Interviewer: The target is the tRNA threonylcarbamoyladenosine biosynthesis protein TsaE from Bacillota.
Target sequence: MHREELFSGFAAETQSEEETTALGRALAGCLKKGDRLLLYGEPGAGKTALTRGICQGLGYDDYVTSPTFAIVNQYPARIPVYHFDLYRISPEDLYDIGVEEYLGGDGICIVEWPDGAEDILGEPSIRIGIEKAGECLRRVSILGGKGEGR
Starting nanobody, numbered like the target straight along its chain: QVQLVESGGGLVQAGGSLRLSCAASGFTISYFTIGWYRQAPGKEREFVAAIDGSDGSTYYADSVKGRFTISRDNAKNTVYLQMNSLKPEDTAVYYCAVGLFFGPTRERYYAYWGQGTQVTVSS

The predicted pose of the binder on its target:
Amino acid sequence: MHREELFSGFAAETQSEEETTALGRALAGCLKKGDRLLLYGEPGAGKTALTRGICQGLGYDDYVTSPTFAIVNQYPARIPVYHFDLYRISPEDLYDIGVEEYLGGDGICIVEWPDGAEDILGEPSIRIGIEKAGECLRRVSILGGKGEGR
Amino acid sequence: QVQLVESGGGLVQAGGSLRLSCAASGFTISYFTIGWYRQAPGKEREFVAAIDGSDGSTYYADSVKGRFTISRDNAKNTVYLQMNSLKPEDTAVYYCAVGLFFGPTRERYYAYWGQGTQVTVSS
């Protein structure tokens, strides 16, 4: 998959957690330093599995878990990955952790539960929605952002 | 870049018809849900209709069911809202938007919105 195809929009179904992780590995090849990904979906939809796949595709094979209590996890992949979970976070808390340094930094930001913080996070590279479509079935929708023409 | 542009609004007599268009660029509509919302003066924006990607399933608010028809032309990358038997209560600014999820998803999960087109139904 080329980056231009990703930005034109993409939808896929996955039939297992491993397929969702594999999709993440494929997406990693399209990502660049400075990219910001906003991940939407209910609990258990597969946001962290997709994030794990992205990290794997960037050469990071260790554990990837939601940073619910830590707010942000850093994974030292070929391009650093900053993994956020904003479920319990107010906009003021984002400023307190210095979110601007991560957003303008040297890596890729992957933000779970960006709901309500979009103004602070700014225009992302892509928005990703993951929804349950059956017991193991997931639908993954990817929509390119406005700000990073290529 | 992702963009949605509504057209086809205007002034119409009660009982009349209008067809709204939502022209999309920067993404392929057949992958996504496209929804129509409307906002009357002094009211919250409300769902009107949606059409899902790939399978083309359609959804309607109860207040418009039977009178409005959503459709799409994938070759033109455009979604339409055919509005028949219009009532003064249909007066609103109509917006189209692209959603990340299928079905009549929550308004907050529509990622990009058009500028809106005014529909005014006179009695």
Every structure and every effect on binding discussed here is computed; nothing has been measured in a laboratory. The first mutant carries a single substitution in CDR3, F101N. How does it fare?

Designer: It is predicted to bind worse than the starting design, which remains the current lead. In that lead, F101 lies against the target's Y40, G41, G129, I130 and E131, a mostly uncharged surface with an acid at its edge. The model cannot place N101 with confidence. A likely reason is that asparagine, smaller and polar, gives up much of the hydrophobic contact that phenylalanine makes.

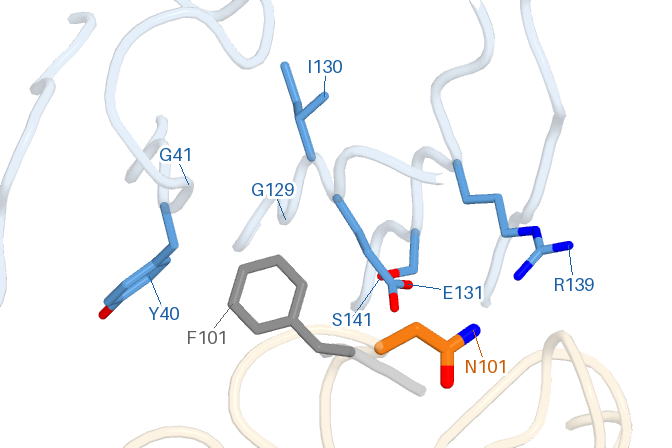
F101N, with the old side chain in gray, the new one in orange and target residues including Y40, I130 and E131 in blue. Only one of the repeated predictions is pictured each time, with dashes for its possible hydrogen bonds; the text goes by what most predictions agree on, which may be fewer bonds.

Interviewer: Next, on the same lead, comes F27S+L100I+Y112L, one substitution in CDR1 and two in CDR3. What happens?

Designer: Predicted affinity decreases greatly, so the lead is unchanged. Before the change, F27 touches L143 on the target. L100 sits among Y40, R127 and L143, and its backbone hydrogen-bonds to S141. Y112 bonds to R127 and to the backbone of G144, while also covering L143, G145 and K146. None of the three replacements has a dependable modelled position. Y112L removes a hydroxyl that takes part in hydrogen bonds, which may contribute, but the mutant cannot divide the loss among its substitutions.

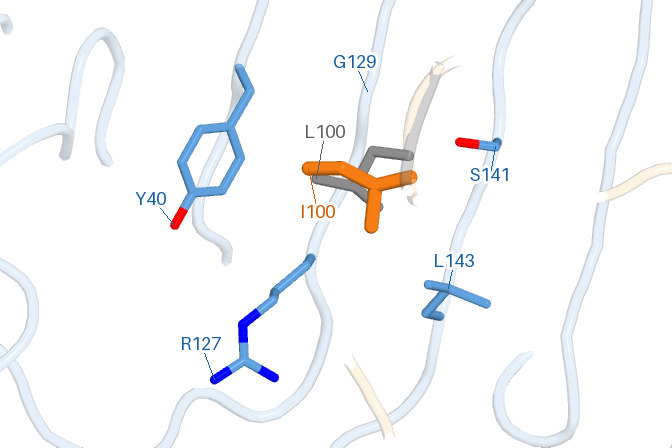
L100I beside the target's Y40, R127, G129, S141 and L143.

Interviewer: The next mutant is G26I+L100W, again pairing CDR1 with CDR3. Does the larger side chain at 100 help?

Designer: No: the modelled interface deteriorates badly, and the starting design is still the current lead. G26 only grazes the target's F7 and S8, whereas L100 is in close contact with Y40, R127 and L143. Neither new residue is placed reliably. Both are much bulkier than what they replace, so crowding is a reasonable inference, though which one does more harm is unknown.

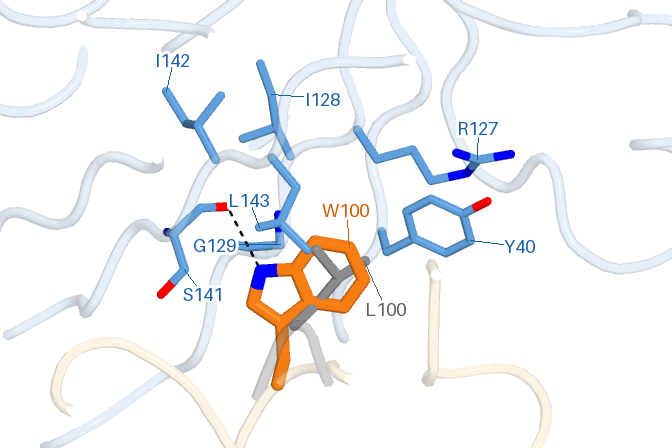
L100W with the target's Y40, R127, I128, S141 and L143 around it.

Interviewer: Now Y31F+F101Y+R108L. One substitution is in CDR1, the others in CDR3. What is the prediction?

Designer: This mutant is predicted to bind far worse, and the lead does not change. Y31 rests on the target's A11, F101 covers the strand around G129 to E131, and R108 forms a salt bridge with D115. The replacements have no trustworthy placement. Leucine at 108 cannot keep that salt bridge, a plausible part of the loss, but the three changes came together and their shares cannot be separated.

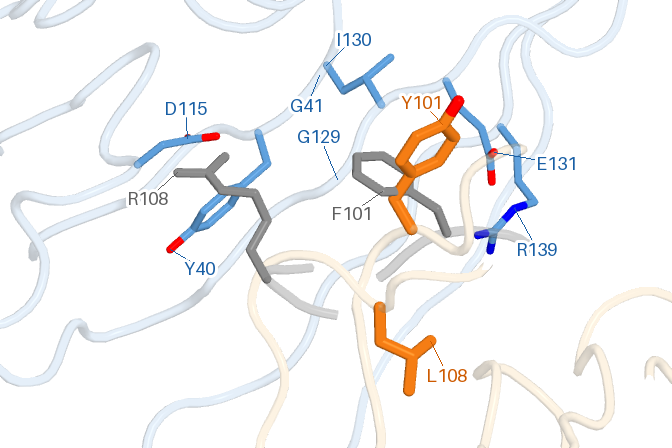
F101Y and R108L laid onto the earlier design's pose, near the target's Y40, D115, I130 and E131.

Interviewer: Staying in CDR3, F102N+Y109R is tried on the current lead. How does it do?

Designer: Predicted affinity decreases, and the starting design is kept. F102 makes a backbone hydrogen bond to the target's E131 and lies over R139, while Y109 touches Y40 and both touches and hydrogen-bonds to D115. The model is unsure where N102 and R109 go. Since arginine could in principle pair with the acidic D115, the contacts alone don't explain the result.

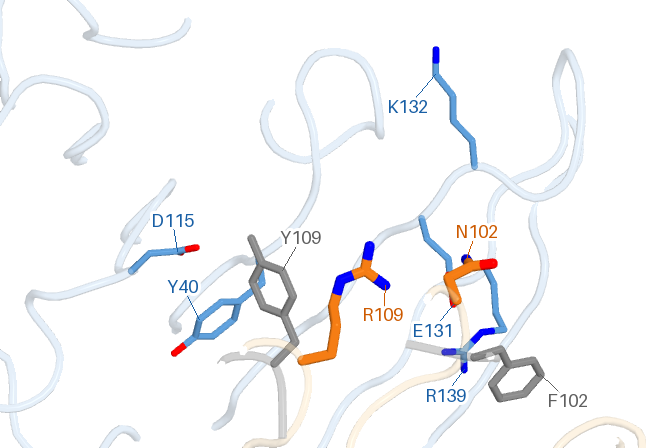
F102N and Y109R laid onto the earlier design's pose, with the target's Y40, D115, E131 and R139.

Interviewer: Then Y109R by itself, on that same lead?

Designer: Alone, it also makes the modelled interface deteriorate, so it is not carried forward. The tyrosine's contacts with the target's Y40 and D115 are replaced by an uncertain arginine position. This shows that Y109R is unfavorable in the starting design even without F102N. Opposite charge near D115 is evidently not enough in this setting, and the model offers no clear reason.

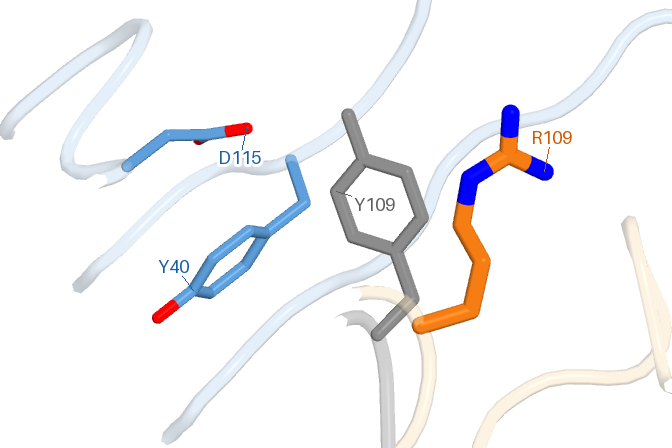
Y109R laid onto the earlier design's pose, facing the target's Y40 and D115.

Interviewer: What about F32L+Y109E+Y112R, which spans CDR1 and CDR3?

Designer: It is predicted to bind far worse, leaving the lead as it was. F32 lies against the target's G9, S141 and L143; Y109 reaches D115, and Y112 reaches R127 and the backbone of G144. All three replacements lack a confident position. The charges look unsuitable: glutamate comes in where the target has an acid, and arginine where it has R127 and K146. That is an inference about the set, not a verdict on any one change.

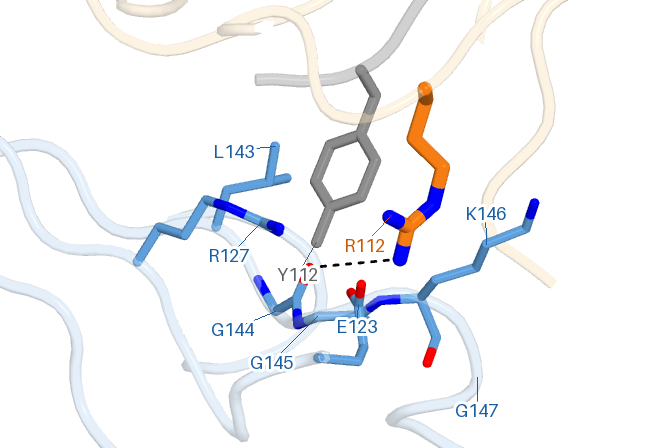
Y112R among target residues including E123, R127, L143 and K146.

Interviewer: Another triple follows: F32L+F101P+F102M. Three phenylalanines are replaced. The outcome?

Designer: Predicted affinity decreases, and the starting design remains in front. F32 contacts G9, S141 and L143 of the target, F101 covers Y40 and the strand through I130, and F102 lies on R139. The modelled positions of the new side chains are unreliable. The mutant removes three aromatic rings at once, which may cost contact area, but no single substitution can be blamed.

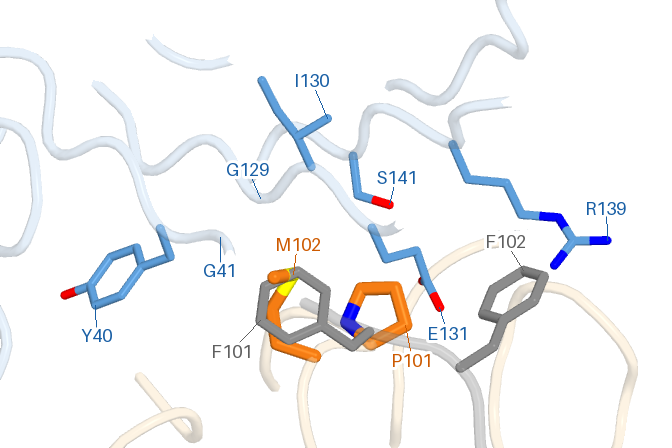
F101P and F102M near the target's Y40, I130, E131 and R139.

Interviewer: A smaller step now: F32Y in CDR1, alone. What does the added hydroxyl do?

Designer: The mutant is predicted to bind worse, so F32 stays. The ring is retained, yet the model loses its confident placement against the target's G9, S141 and L143. Perhaps the extra polar group sits poorly where phenylalanine makes a largely hydrophobic contact.

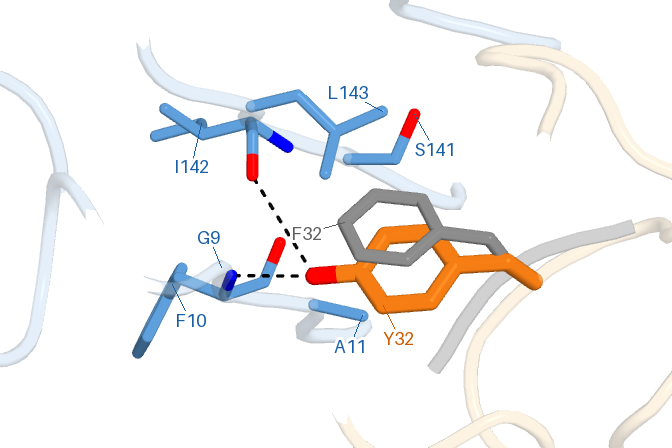
F32Y with the target's G9, F10, A11, S141 and L143.

Interviewer: Next is S30E+T33A+R106S, two substitutions in CDR1 and one in CDR3. How does the current lead respond?

Designer: The modelled interface deteriorates, and the lead is retained. None of these positions has a steady contact with the target before or after. Elsewhere, L100 gains I128 and S141, but F102 loses R139 and Y109 loses its hydrogen bond to D115. The set adds a negative charge and removes a positive one, which may suit a site containing D115, E118 and D119 poorly. The individual effects remain unresolved.

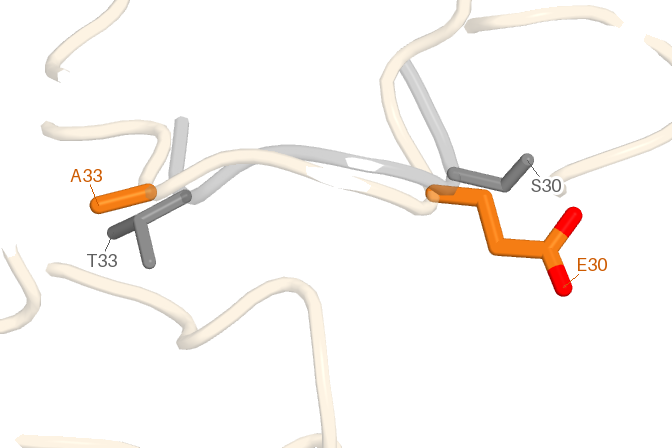
S30E and T33A, with no target residue close enough to be drawn.

Interviewer: F27L+F101N+Y109R goes onto the starting design next. Two of these have been seen alone. What does the combination do?

Designer: Together they are predicted to bind better, and this mutant becomes the current lead. L27 makes only slight contact with the target's S8 and L143. N101 hydrogen-bonds to E131, and R109 keeps Y40 while forming salt bridges with D115 and E118. The nanobody also shifts: S54 gains a hydrogen bond to E131 and L100 gains I128 and S141, while V98 loses L143 and R108 loses D115. The new polar and charged pairings may outweigh the lost aromatic contact in this shifted pose. F101N and Y109R each lose alone, so their value seems to depend on context; F27L has no test of its own.

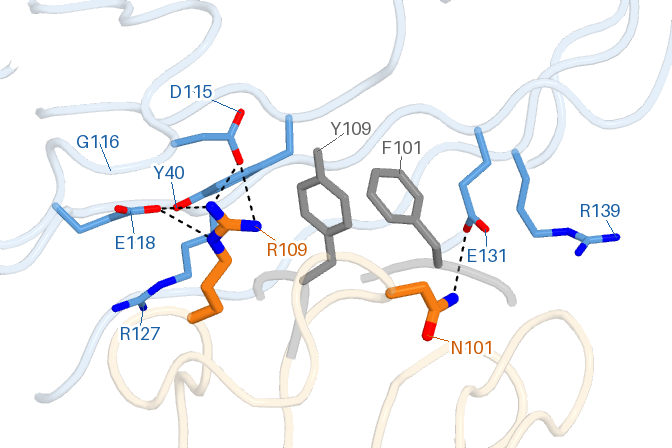
F101N and Y109R near the target's Y40, D115, E118 and E131.

Interviewer: On this new lead, D52S is made in CDR2. Does it matter?

Designer: Yes, predicted affinity increases, and D52S is carried forward. Residue 52 has no steady target contact in either version. Around it, F32 gains F10, V98 regains L143 and L100 gains G129, while N101 gives up its contacts with E131 and F102 gives up G129. Removing a negative charge may ease repulsion from the target's acidic residues, but the contacts don't establish that.

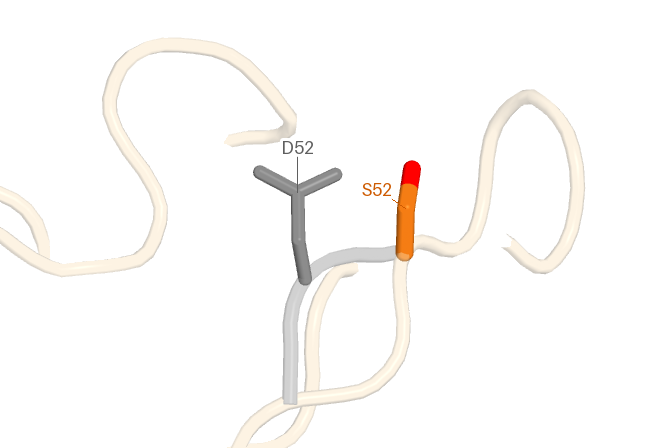
D52S in CDR2, with no target residue near enough to be drawn.

Interviewer: From there, L100S+N101D changes two neighbors in CDR3. What is predicted?

Designer: The mutant is predicted to bind far worse, and the lead with S52 stands. There, L100 is surrounded by the target's Y40, R127, I128, G129, S141 and L143, while N101 touches S141 and hydrogen-bonds to it through its backbone. Neither S100 nor D101 is placed with confidence. Serine is too small and polar to replace leucine's hydrophobic contact, a likely contributor, though the effect of N101D is not isolated.

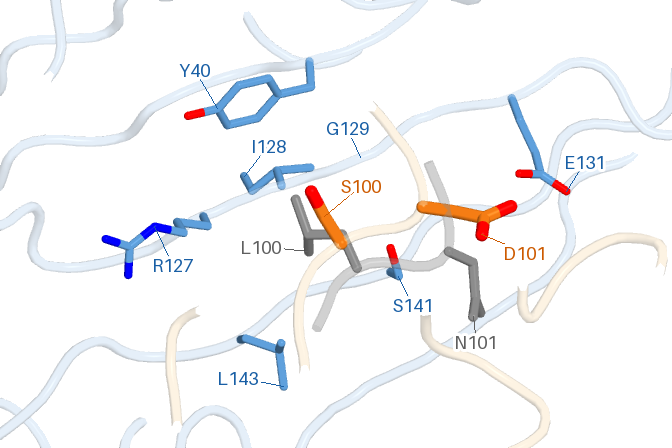
L100S and N101D beside target residues including Y40, I128, E131, S141 and L143.

Interviewer: Now a reversal of charge in the current lead: R109D, alone. How does it turn out?

Designer: The modelled interface deteriorates severely, so R109 is kept. This arginine touches the target's Y40 and forms a salt bridge with D115. Aspartate instead puts a negative charge close to D115 and E118, and repulsion is the likely reason for the loss. N101 gains E131, but F32 loses F10, V98 loses L143 and L100 loses G129.

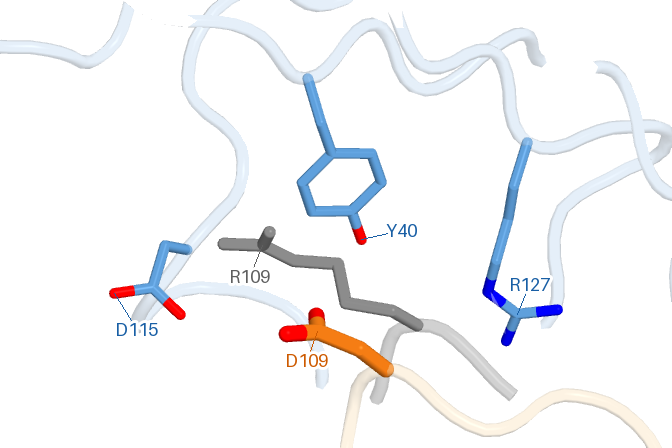
R109D near the target's Y40, D115 and R127.

Interviewer: And Y31D+F102N, joining CDR1 and CDR3, on the same lead?

Designer: It is predicted to bind better and becomes the current lead. D31 still rests on the target's A11, as Y31 does. F102 touches Y40, G41, E42 and E131; N102 touches G129 and E131, and its side chain hydrogen-bonds to the backbone of Y40. N101 loses its contact with S141. The new polar bond may help, but Y31D and F102N are not separated.

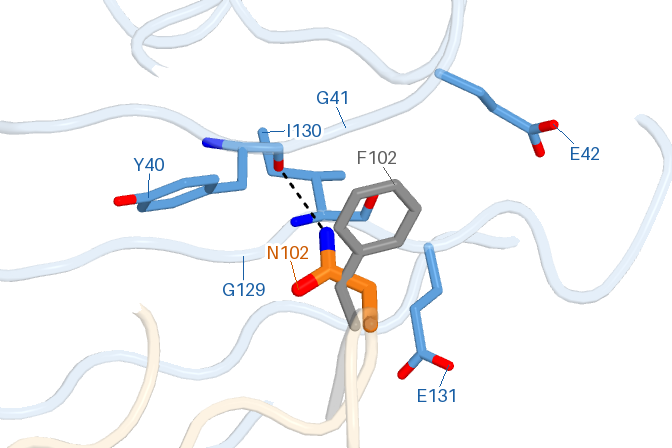
F102N beside the target's Y40, G41, E42, G129 and E131.

Interviewer: Which design is the best overall, and how does it compare with the start?

Designer: That last mutant is the best overall, and it is predicted to bind far better than the starting design. It carries F27L+Y31D+D52S+F101N+F102N+Y109R.
Final nanobody: QVQLVESGGGLVQAGGSLRLSCAASGLTISDFTIGWYRQAPGKEREFVAAISGSDGSTYYADSVKGRFTISRDNAKNTVYLQMNSLKPEDTAVYYCAVGLNNGPTRERRYAYWGQGTQVTVSS

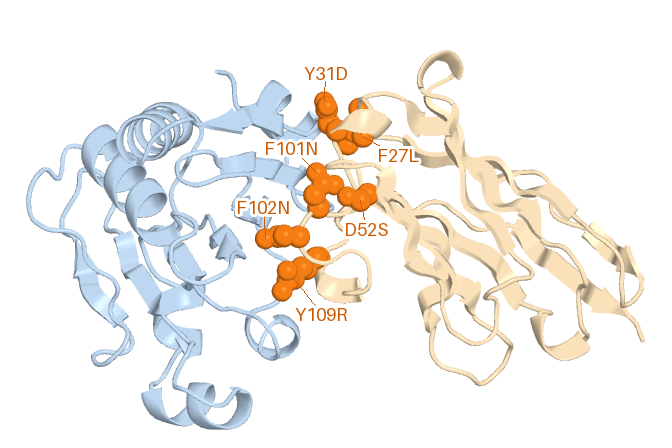
The whole final complex, with the target in pale blue, the nanobody in pale orange and the side chains that differ from the start as orange spheres.

Interviewer: What, then, does this target want from a binder?

Designer: The predictions favor a hydrophobic core flanked by charge pairing. L100 carries much of that core, against Y40, I128 and L143 of the target; isoleucine, tryptophan and serine there all appear in much weaker mutants, though always with other changes. F32 favors an unmodified phenyl ring: tyrosine loses alone, and leucine appears only in losing combinations. Y112 is best kept too, since leucine and arginine both accompany large losses.

Facing D115, E118 and D119, the nanobody needs positive charge. In the final model, R106 and R109 pair with D115, and R108 with D119. Acidic side chains at 109 are best avoided: aspartate alone is very damaging, and glutamate appears in a poor combination. Arginine at 109 still depends on its surroundings, losing in the starting design but belonging to the improved ones.

Near Y40, G129 and E131, asparagine at 101 and 102 can serve, but only in a suitable context, as both also appear in losing mutants. Finally, D52S shows that a position without direct contact can matter, so the predictions favor checking charge around the interface as well as within it.